The target is a DUF4157 domain-containing protein from Candidatus Brocadiales.

Target sequence: MDILLKFKEKLPLVREWVDETVAQYQNEARTTSSYSLRNLSQYFLEETLSSAKIVEMDKVPVPPLSSIGISELVNFEKDPKEYDGITLLNTCFLRKVAAKRPELHFHELVHIVQWQILGVDTFLMVYGIGLLKFGYWKSPLEVMARKYTDLFQENEPVFNVETLVRSEVNELLALLKL

Starting minibinder: MDEEEIEELRELIYRRFEEFFDGSGLSEEDIAIIVSEAREEAEELGLDDEELLEVILEAWDKFVMNR

Predicted complex (target, then binder):
């Protein structure tokens, strides 16, 4: 059975979970600016920063992949404590113990940019392919976010996240058309 | 399938990304050429399309991390 076709057929259920989860926590969300984080405005558009929502939790939400019928990804569902954050659309869910770290916010904001560029269905498809083929650490969208987070932490010259991520996302999409 | 042959293909694809990269990005046309070359090699190795996609994405992912 073609695992990618199976994932594509189940994608509407994952999208439904994303929408419901974001809606469930809207009243608890804070803005990125409420965290007094320095230097983020040098890397992201003001629109991105002003629209980003932060929800602090003891455990971040994890998609119910087994209930949706995507059993091939269940292993990544079972260890949520390895995730200090997850970004769904414009909302970053962060573990409370990690929520004051600027680099975690940076990492999840890169994902917001990825969501914006790709759109909902394409983001879910690309992210799911990455998990299926490479696992979390080596998934292309996570490698991209981690690369720029490392540059931020090393005090490298300021860069435009939207421009760089768009270029690499376009390369990834070209590879996946094949 | 021989794991050494797959690794050699992955390294070949990685070098092609390096050769095409102009410092700012890979064009859709560049990628089409690289993938076409990789598909010819994959046929000789007996890789199906899913296996080829995995090898290509692994090479690209490593390339993005290093550039």
């Amino acid at each position: 059975m073609d695992i990618l076709l199976k994932f594509k057929e189940k994608l509407p259920l994952v999208r439904e979970w994303v929408d419901e989860t974001v809606a469930q926590y809207q009243n608890e969300a804070r803005t990125t600016s409420s965290y007094s984080l320095r230097n983020l405005s040098q890397y992201f558009l003001e629109e991105t920063l002003s629209s980003a929502k932060i929800v602090e939790m003891d455990k971040v939400p994890v998609p119910p992949l087994s209930s949706i019928g995507i059993s091939e990804l269940v292993n990544f569902e079972k260890d949520p404590k390895e995730y200090d954050g997850i970004t769904l659309l414009n909302t970053c869910f962060l573990r409370k113990v990690a929520a004051k770290r600027p680099e975690l916010h940076f990492h999840e904001l890169v994902h917001i940019v990825q969501w914006q560029i790709l759109g909902v269905d394409t983001f879910l498809m690309v992210y799911g392919i990455g998990l299926l083929k490479f696992g979390y650490w080596k998934s292309p969208l996570e490698v991209m976010a981690r690369k720029y987070t490392d540059l931020f932490q090393e005090n490298e010259p300021v860069f435009n996240v939207e421009t760089l991520v768009r270029s690499e996302v376009n390369e990834l999409l070209a590879l996946l058309k094949l | 399938m021989d794991e050494e042959e797959i690794e050699e293909l992955r390294e070949l694809i990685y070098r092609r990304f390096e050769e095409f990269f102009d410092g700012s990005g890979l064009s859709e046309e560049d990628i089409a050429i690289i993938v076409s070359e990789a598909r010819e090699e994959a046929e000789e190795l007996g890789l199906d399309d899913e296996e080829l996609l995995e090898v290509i994405l692994e090479a690209w992912d490593k390339f993005v991390m290093n550039r």

All structures and effects on binding described here are a model's predictions, and none has been measured.

## Position 60

The first variant changes W to M at position 60 of the binder, which is computed to be strongly unfavorable. In the starting design, our initial reference, W60 on helix 3 lies against target E168, E171, L172 and L175 and hydrogen-bonds to E171. With methionine, the model cannot place the binder reliably. This flexible side chain probably cannot replace the broad ring or its NH donor.

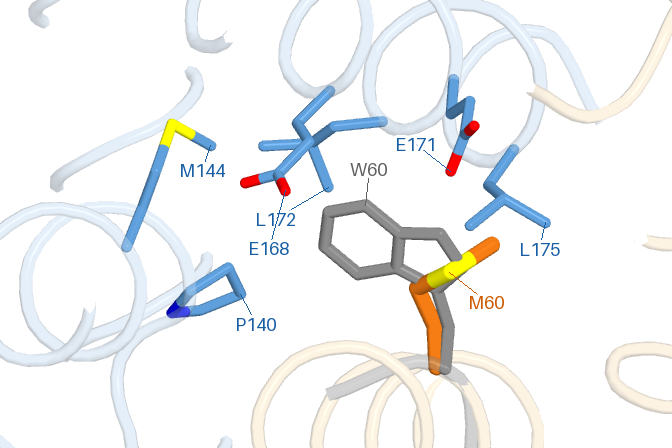
W to M at position 60, overlaid on the reference pose near E168, E171, L172 and L175, with the old side chain gray, the new one orange and target residues blue. Only one of the repeated predictions is pictured each time, with dashes for its possible hydrogen bonds; only those that persist from model to model count as bonds in the text.

## Positions 26 and 67

Changing L to R at position 26 and R to G at position 67 is computed to be very unfavorable. In the reference, the binder's loop residue L26 touches target E171 and hydrogen-bonds to it through the backbone, while R67 forms salt bridges with target E168 and E171. No dependable pose emerges. Glycine cannot make those bridges, but either edit could be responsible.

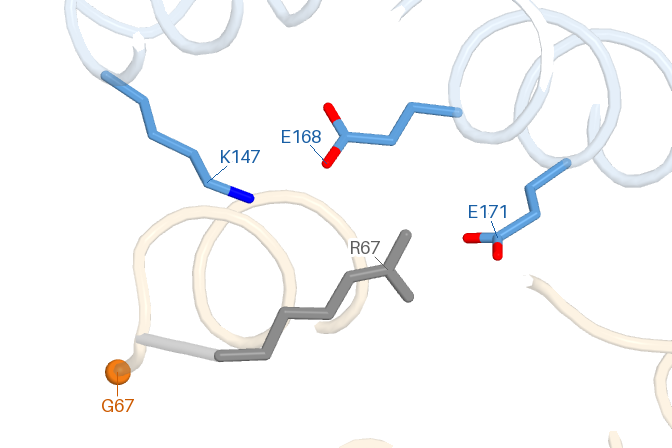
R to G at position 67, overlaid on the reference pose beside target K147, E168 and E171.

## Positions 57 and 67

This variant combines L to M at position 57 with R to E at position 67, and the computed effect is highly unfavorable. Binder L57, on helix 3, normally rests on the target's hydrophobic F134 and L175. The variant's placement is uncertain. Glutamate at 67 would plausibly repel target E168 and E171, though its effect cannot be separated from the methionine's.

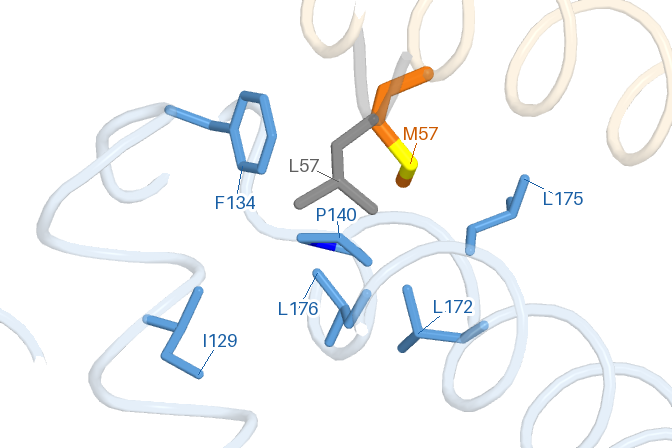
L to M at position 57, with target F134, L172, L175 and L176.

## Position 54

Shortening E to D at position 54 is computed to be favorable. On helix 3, E54 only leans against target K133, whereas D54 forms a salt bridge with it. Binder L53 also gains contact with target K133, D61 with P140, and R67 with E168. The shorter side chain may let the helix settle more snugly. This variant becomes the reference.

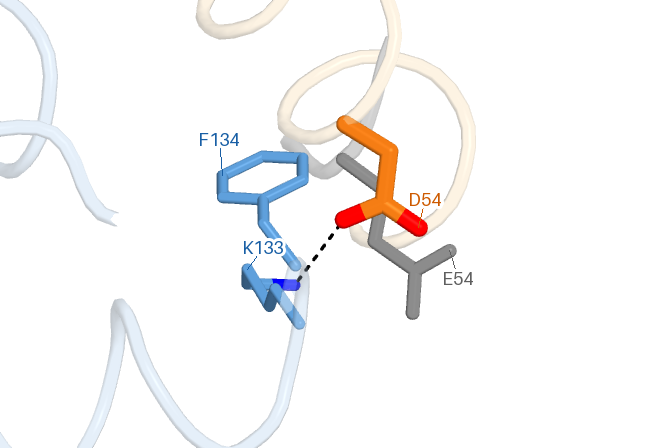
E to D at position 54, beside target K133 and F134.

## Positions 35 and 57

Next come V to P at position 35 and L to M at position 57, together computed to be strongly unfavorable. In the reference, V35 on helix 2 touches target L178, and L57 meets F134, L175 and L176. The variant has no trustworthy pose. Proline lacks the backbone NH a helix needs and may distort helix 2, but the methionine could also contribute.

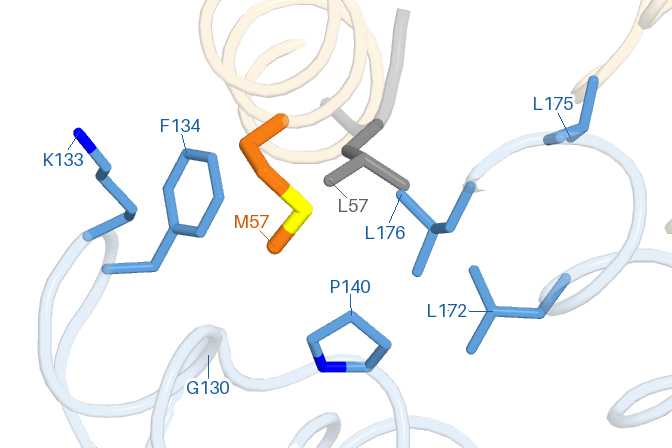
L to M at position 57, among target K133, F134, L175 and L176.

## Positions 26 and 57

A large unfavorable effect is computed for L to V at position 26 with L to W at position 57. V26 preserves leucine's contacts with target E171. W57 keeps F134, L175 and L176 and reaches target I129, P140 and L172 too. Other contacts shift, with binder L53 leaving target K133 and M65 leaving K147. The bulky ring may disturb how helix 3 sits, although neither edit is tested alone. Touching more residues does not ensure a better fit.

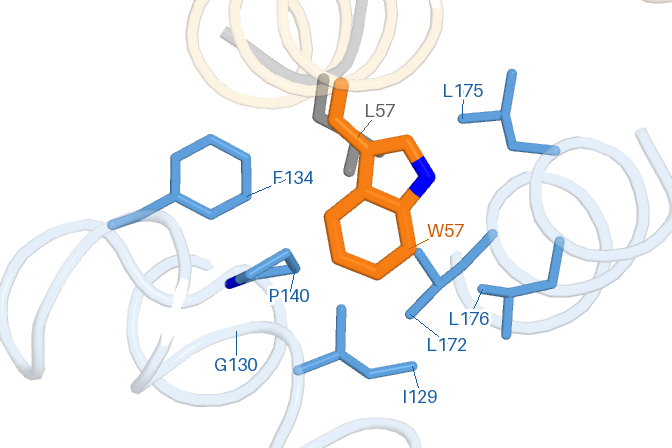
L to W at position 57, surrounded by target I129, F134, P140, L172, L175 and L176.

## Position 64

Trimming V to A at position 64 is computed to be unfavorable. Both residues, late in helix 3, hydrogen-bond to target K147 through the backbone, so the contacts do not explain the difference. Valine's extra bulk may help fill the space near target E168, which it touches in the starting design.

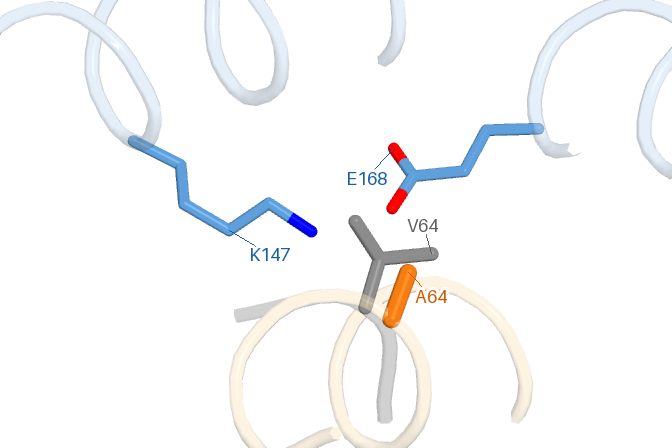
V to A at position 64, near target K147 and E168.

## Positions 54 and 67

Reverting D to E at position 54 while changing R to H at position 67 is computed to be very unfavorable. H67 loses the salt bridges to target E168 and E171 and only grazes K147. Binder L53 also loses target K133, and L57 loses L176. E54 does form a salt bridge with K133 here, so that bond alone probably does not explain aspartate's earlier advantage.

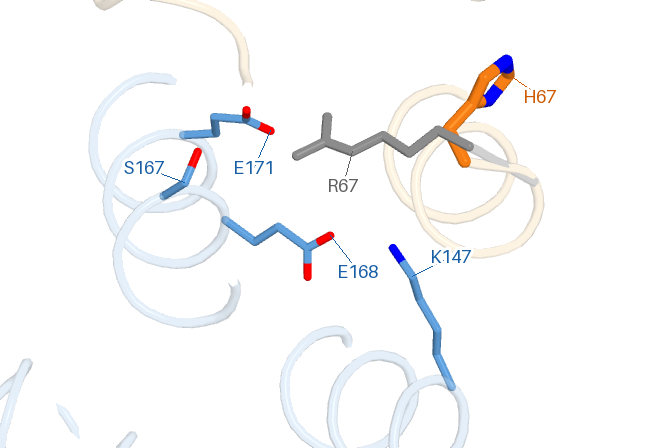
R to H at position 67, with target K147, S167, E168 and E171.

## Positions 58 and 60

The pairing of E to Y at position 58 and W to K at position 60 is computed to be highly unfavorable. Binder E58, on helix 3, touches target F134 in the reference, but the variant cannot be placed with confidence. Lysine might suit the target's nearby glutamates, yet it is a poor cover for L172 and L175. Losing tryptophan is the likely cause, given the methionine result, while tyrosine's role is unknown.

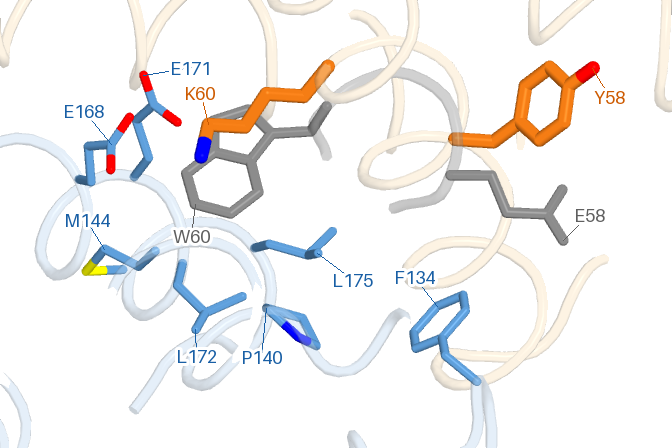
W to K at position 60 and E to Y at position 58, with target F134, E168, E171, L172 and L175.

## Position 67

On its own, R to H at position 67 is computed to be strongly unfavorable. Again the salt bridges to target E168 and E171 vanish, leaving only a faint contact with K147. Histidine is shorter than arginine and mostly uncharged at neutral pH. Those bridges apparently outweigh arginine's closeness to the positive K147, and this edit alone could account for the earlier result with E54.

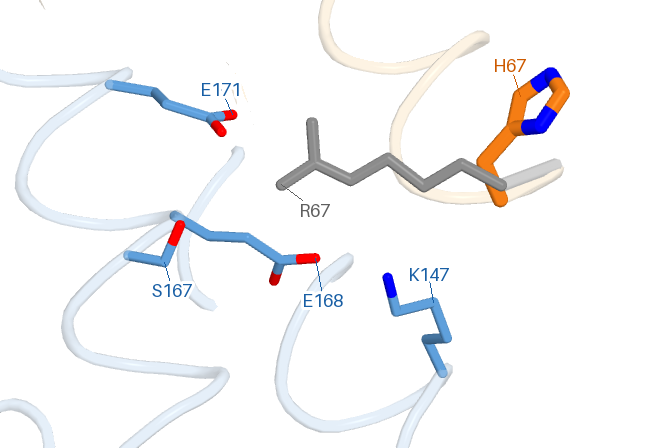
R to H at position 67, near target K147, E168 and E171.

## Position 31

Replacing I with G at position 31 has a large unfavorable computed effect. I31 projects from helix 2 onto target E171, A174 and L175, whereas glycine holds no lasting contact. The hydrogen bond from binder S24's backbone to target S167 also disappears. New contacts from binder I56 to target L175 and from E50 to the backbone of target M1 do not compensate. Glycine probably leaves a gap and loosens the helix.

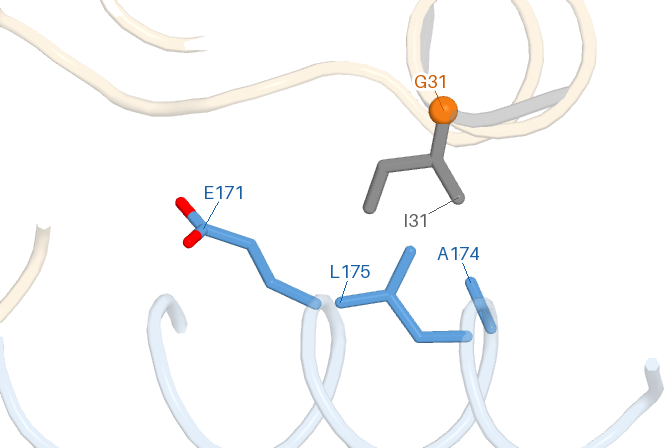
I to G at position 31, facing target E171, A174 and L175.

## Position 58

Swapping E for Q at position 58 is computed to be roughly neutral. Glutamine lies against target F134 just as glutamate does, although binder L53 loses contact with target K133. The two side chains have similar shapes, suggesting that the charge matters little here. The reference keeps E58.

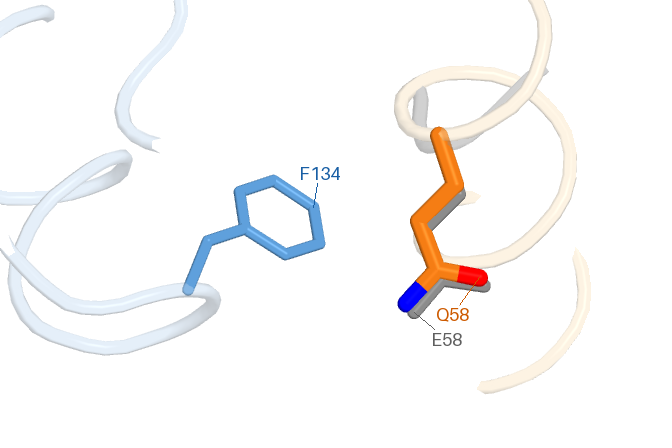
E to Q at position 58, beside target F134.

## Position 61

The edit from D to F at position 61 is computed to be unfavorable. D61, on helix 3, fits against target P140 and V143, but phenylalanine finds no consistent partner. Binder E58 also loses target F134, and R67 stops resting against E168, while W60 gains M144. Although P140 and V143 are nonpolar, the ring may be too large to settle against them.

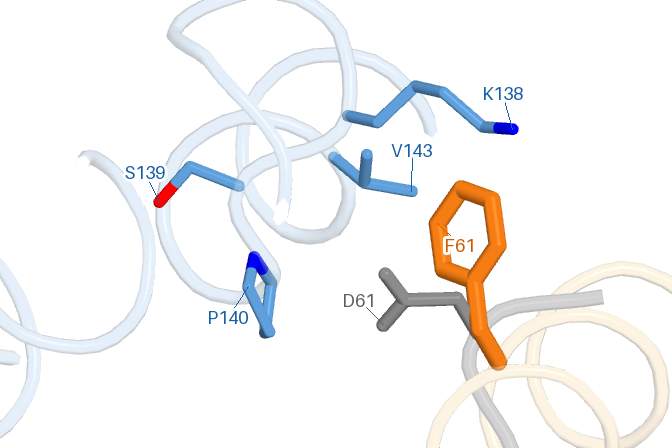
D to F at position 61, near target K138, S139, P140 and V143.

## Positions 54 and 65

Little change is computed for D to N at position 54 with M to I at position 65. N54 trades the salt bridge to target K133 for a hydrogen bond and touches F134, while binder E50 loses its own bridge to K133. At the end of helix 3, I65 keeps target V143 but gives up K147. A short polar residue may suffice at 54, unless the two edits offset each other. Neither is carried forward.

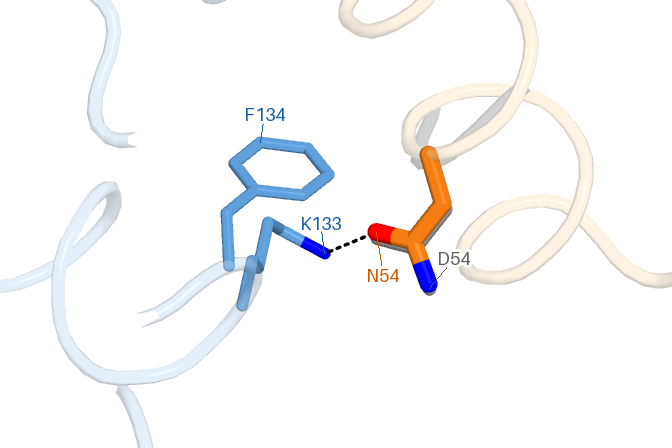
D to N at position 54, with target K133 and F134.

## Positions 28 and 53

Introducing E to W at position 28 and L to W at position 53 is computed to be very unfavorable. In the reference, E28 on helix 2 forms a salt bridge with target K177, and L53 on helix 3 touches K133. The model finds no convincing pose for the variant. The missing charge, crowding by the large rings, or both could be the cause.

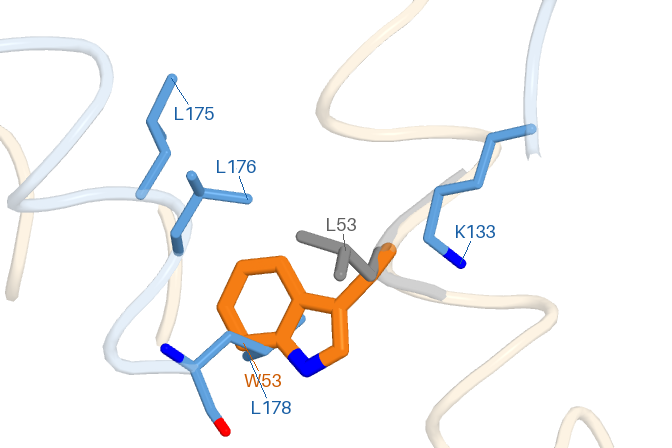
L to W at position 53, overlaid on the reference pose near target K133, L175, L176 and L178.

## Positions 50 and 61

Together, E to D at position 50 and D to N at position 61 are computed to be favorable. D50, on helix 3, retains the salt bridge to target K133. N61 still meets target P140 and V143 and adds a hydrogen bond to the backbone of K138. Asparagine's amide can donate to a backbone carbonyl, which charged aspartate cannot. That may explain the gain, though neither edit is tested alone. Both enter the reference.

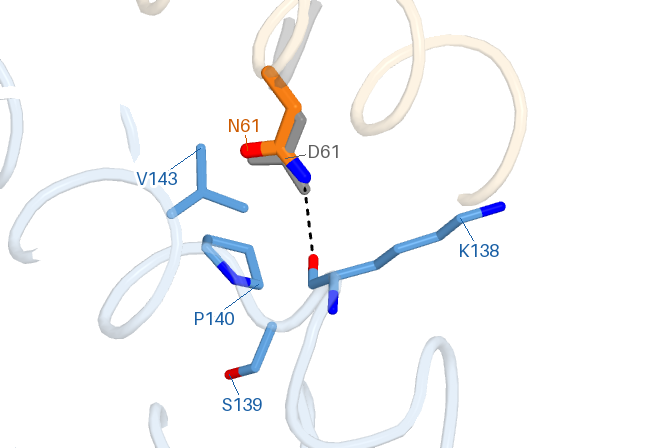
D to N at position 61, beside target K138, S139, P140 and V143.

## What the target favors

The best design carries D50, D54 and N61. Its modelled interface is confident, and the three edits together are computed to be strongly favorable relative to the start.

Final sequence: MDEEEIEELRELIYRRFEEFFDGSGLSEEDIAIIVSEAREEAEELGLDDDELLDVILEAWNKFVMNR

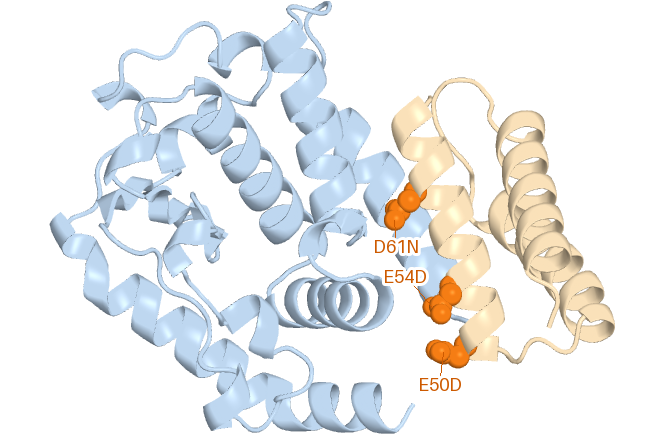
The final complex, with the target pale blue, the binder pale orange and side chains that differ from the start as orange spheres.

The predictions favor a hydrophobic center, with binder W60 against target L172 and L175 and hydrogen-bonded to E171, and I31 against A174 and L175. Binder L57 and V35 extend this patch to target F134 and L178, though they are only ever changed alongside other residues. Valine is preferred to alanine at position 64.

Around that center, the predictions favor arginine at 67 for target E168 and E171, short polar side chains at 50 and 54 for K133, and a compact residue such as asparagine at 61 near the K138 backbone. Binder E28 pairs with target K177, while position 58 accepts glutamate or glutamine.

The predictions argue against replacing W60 or R67, stripping the side chain from 31, or placing a large ring at 61. Proline in helix 2 and tryptophan at 28, 53 or 57 also look risky, on evidence from paired edits only.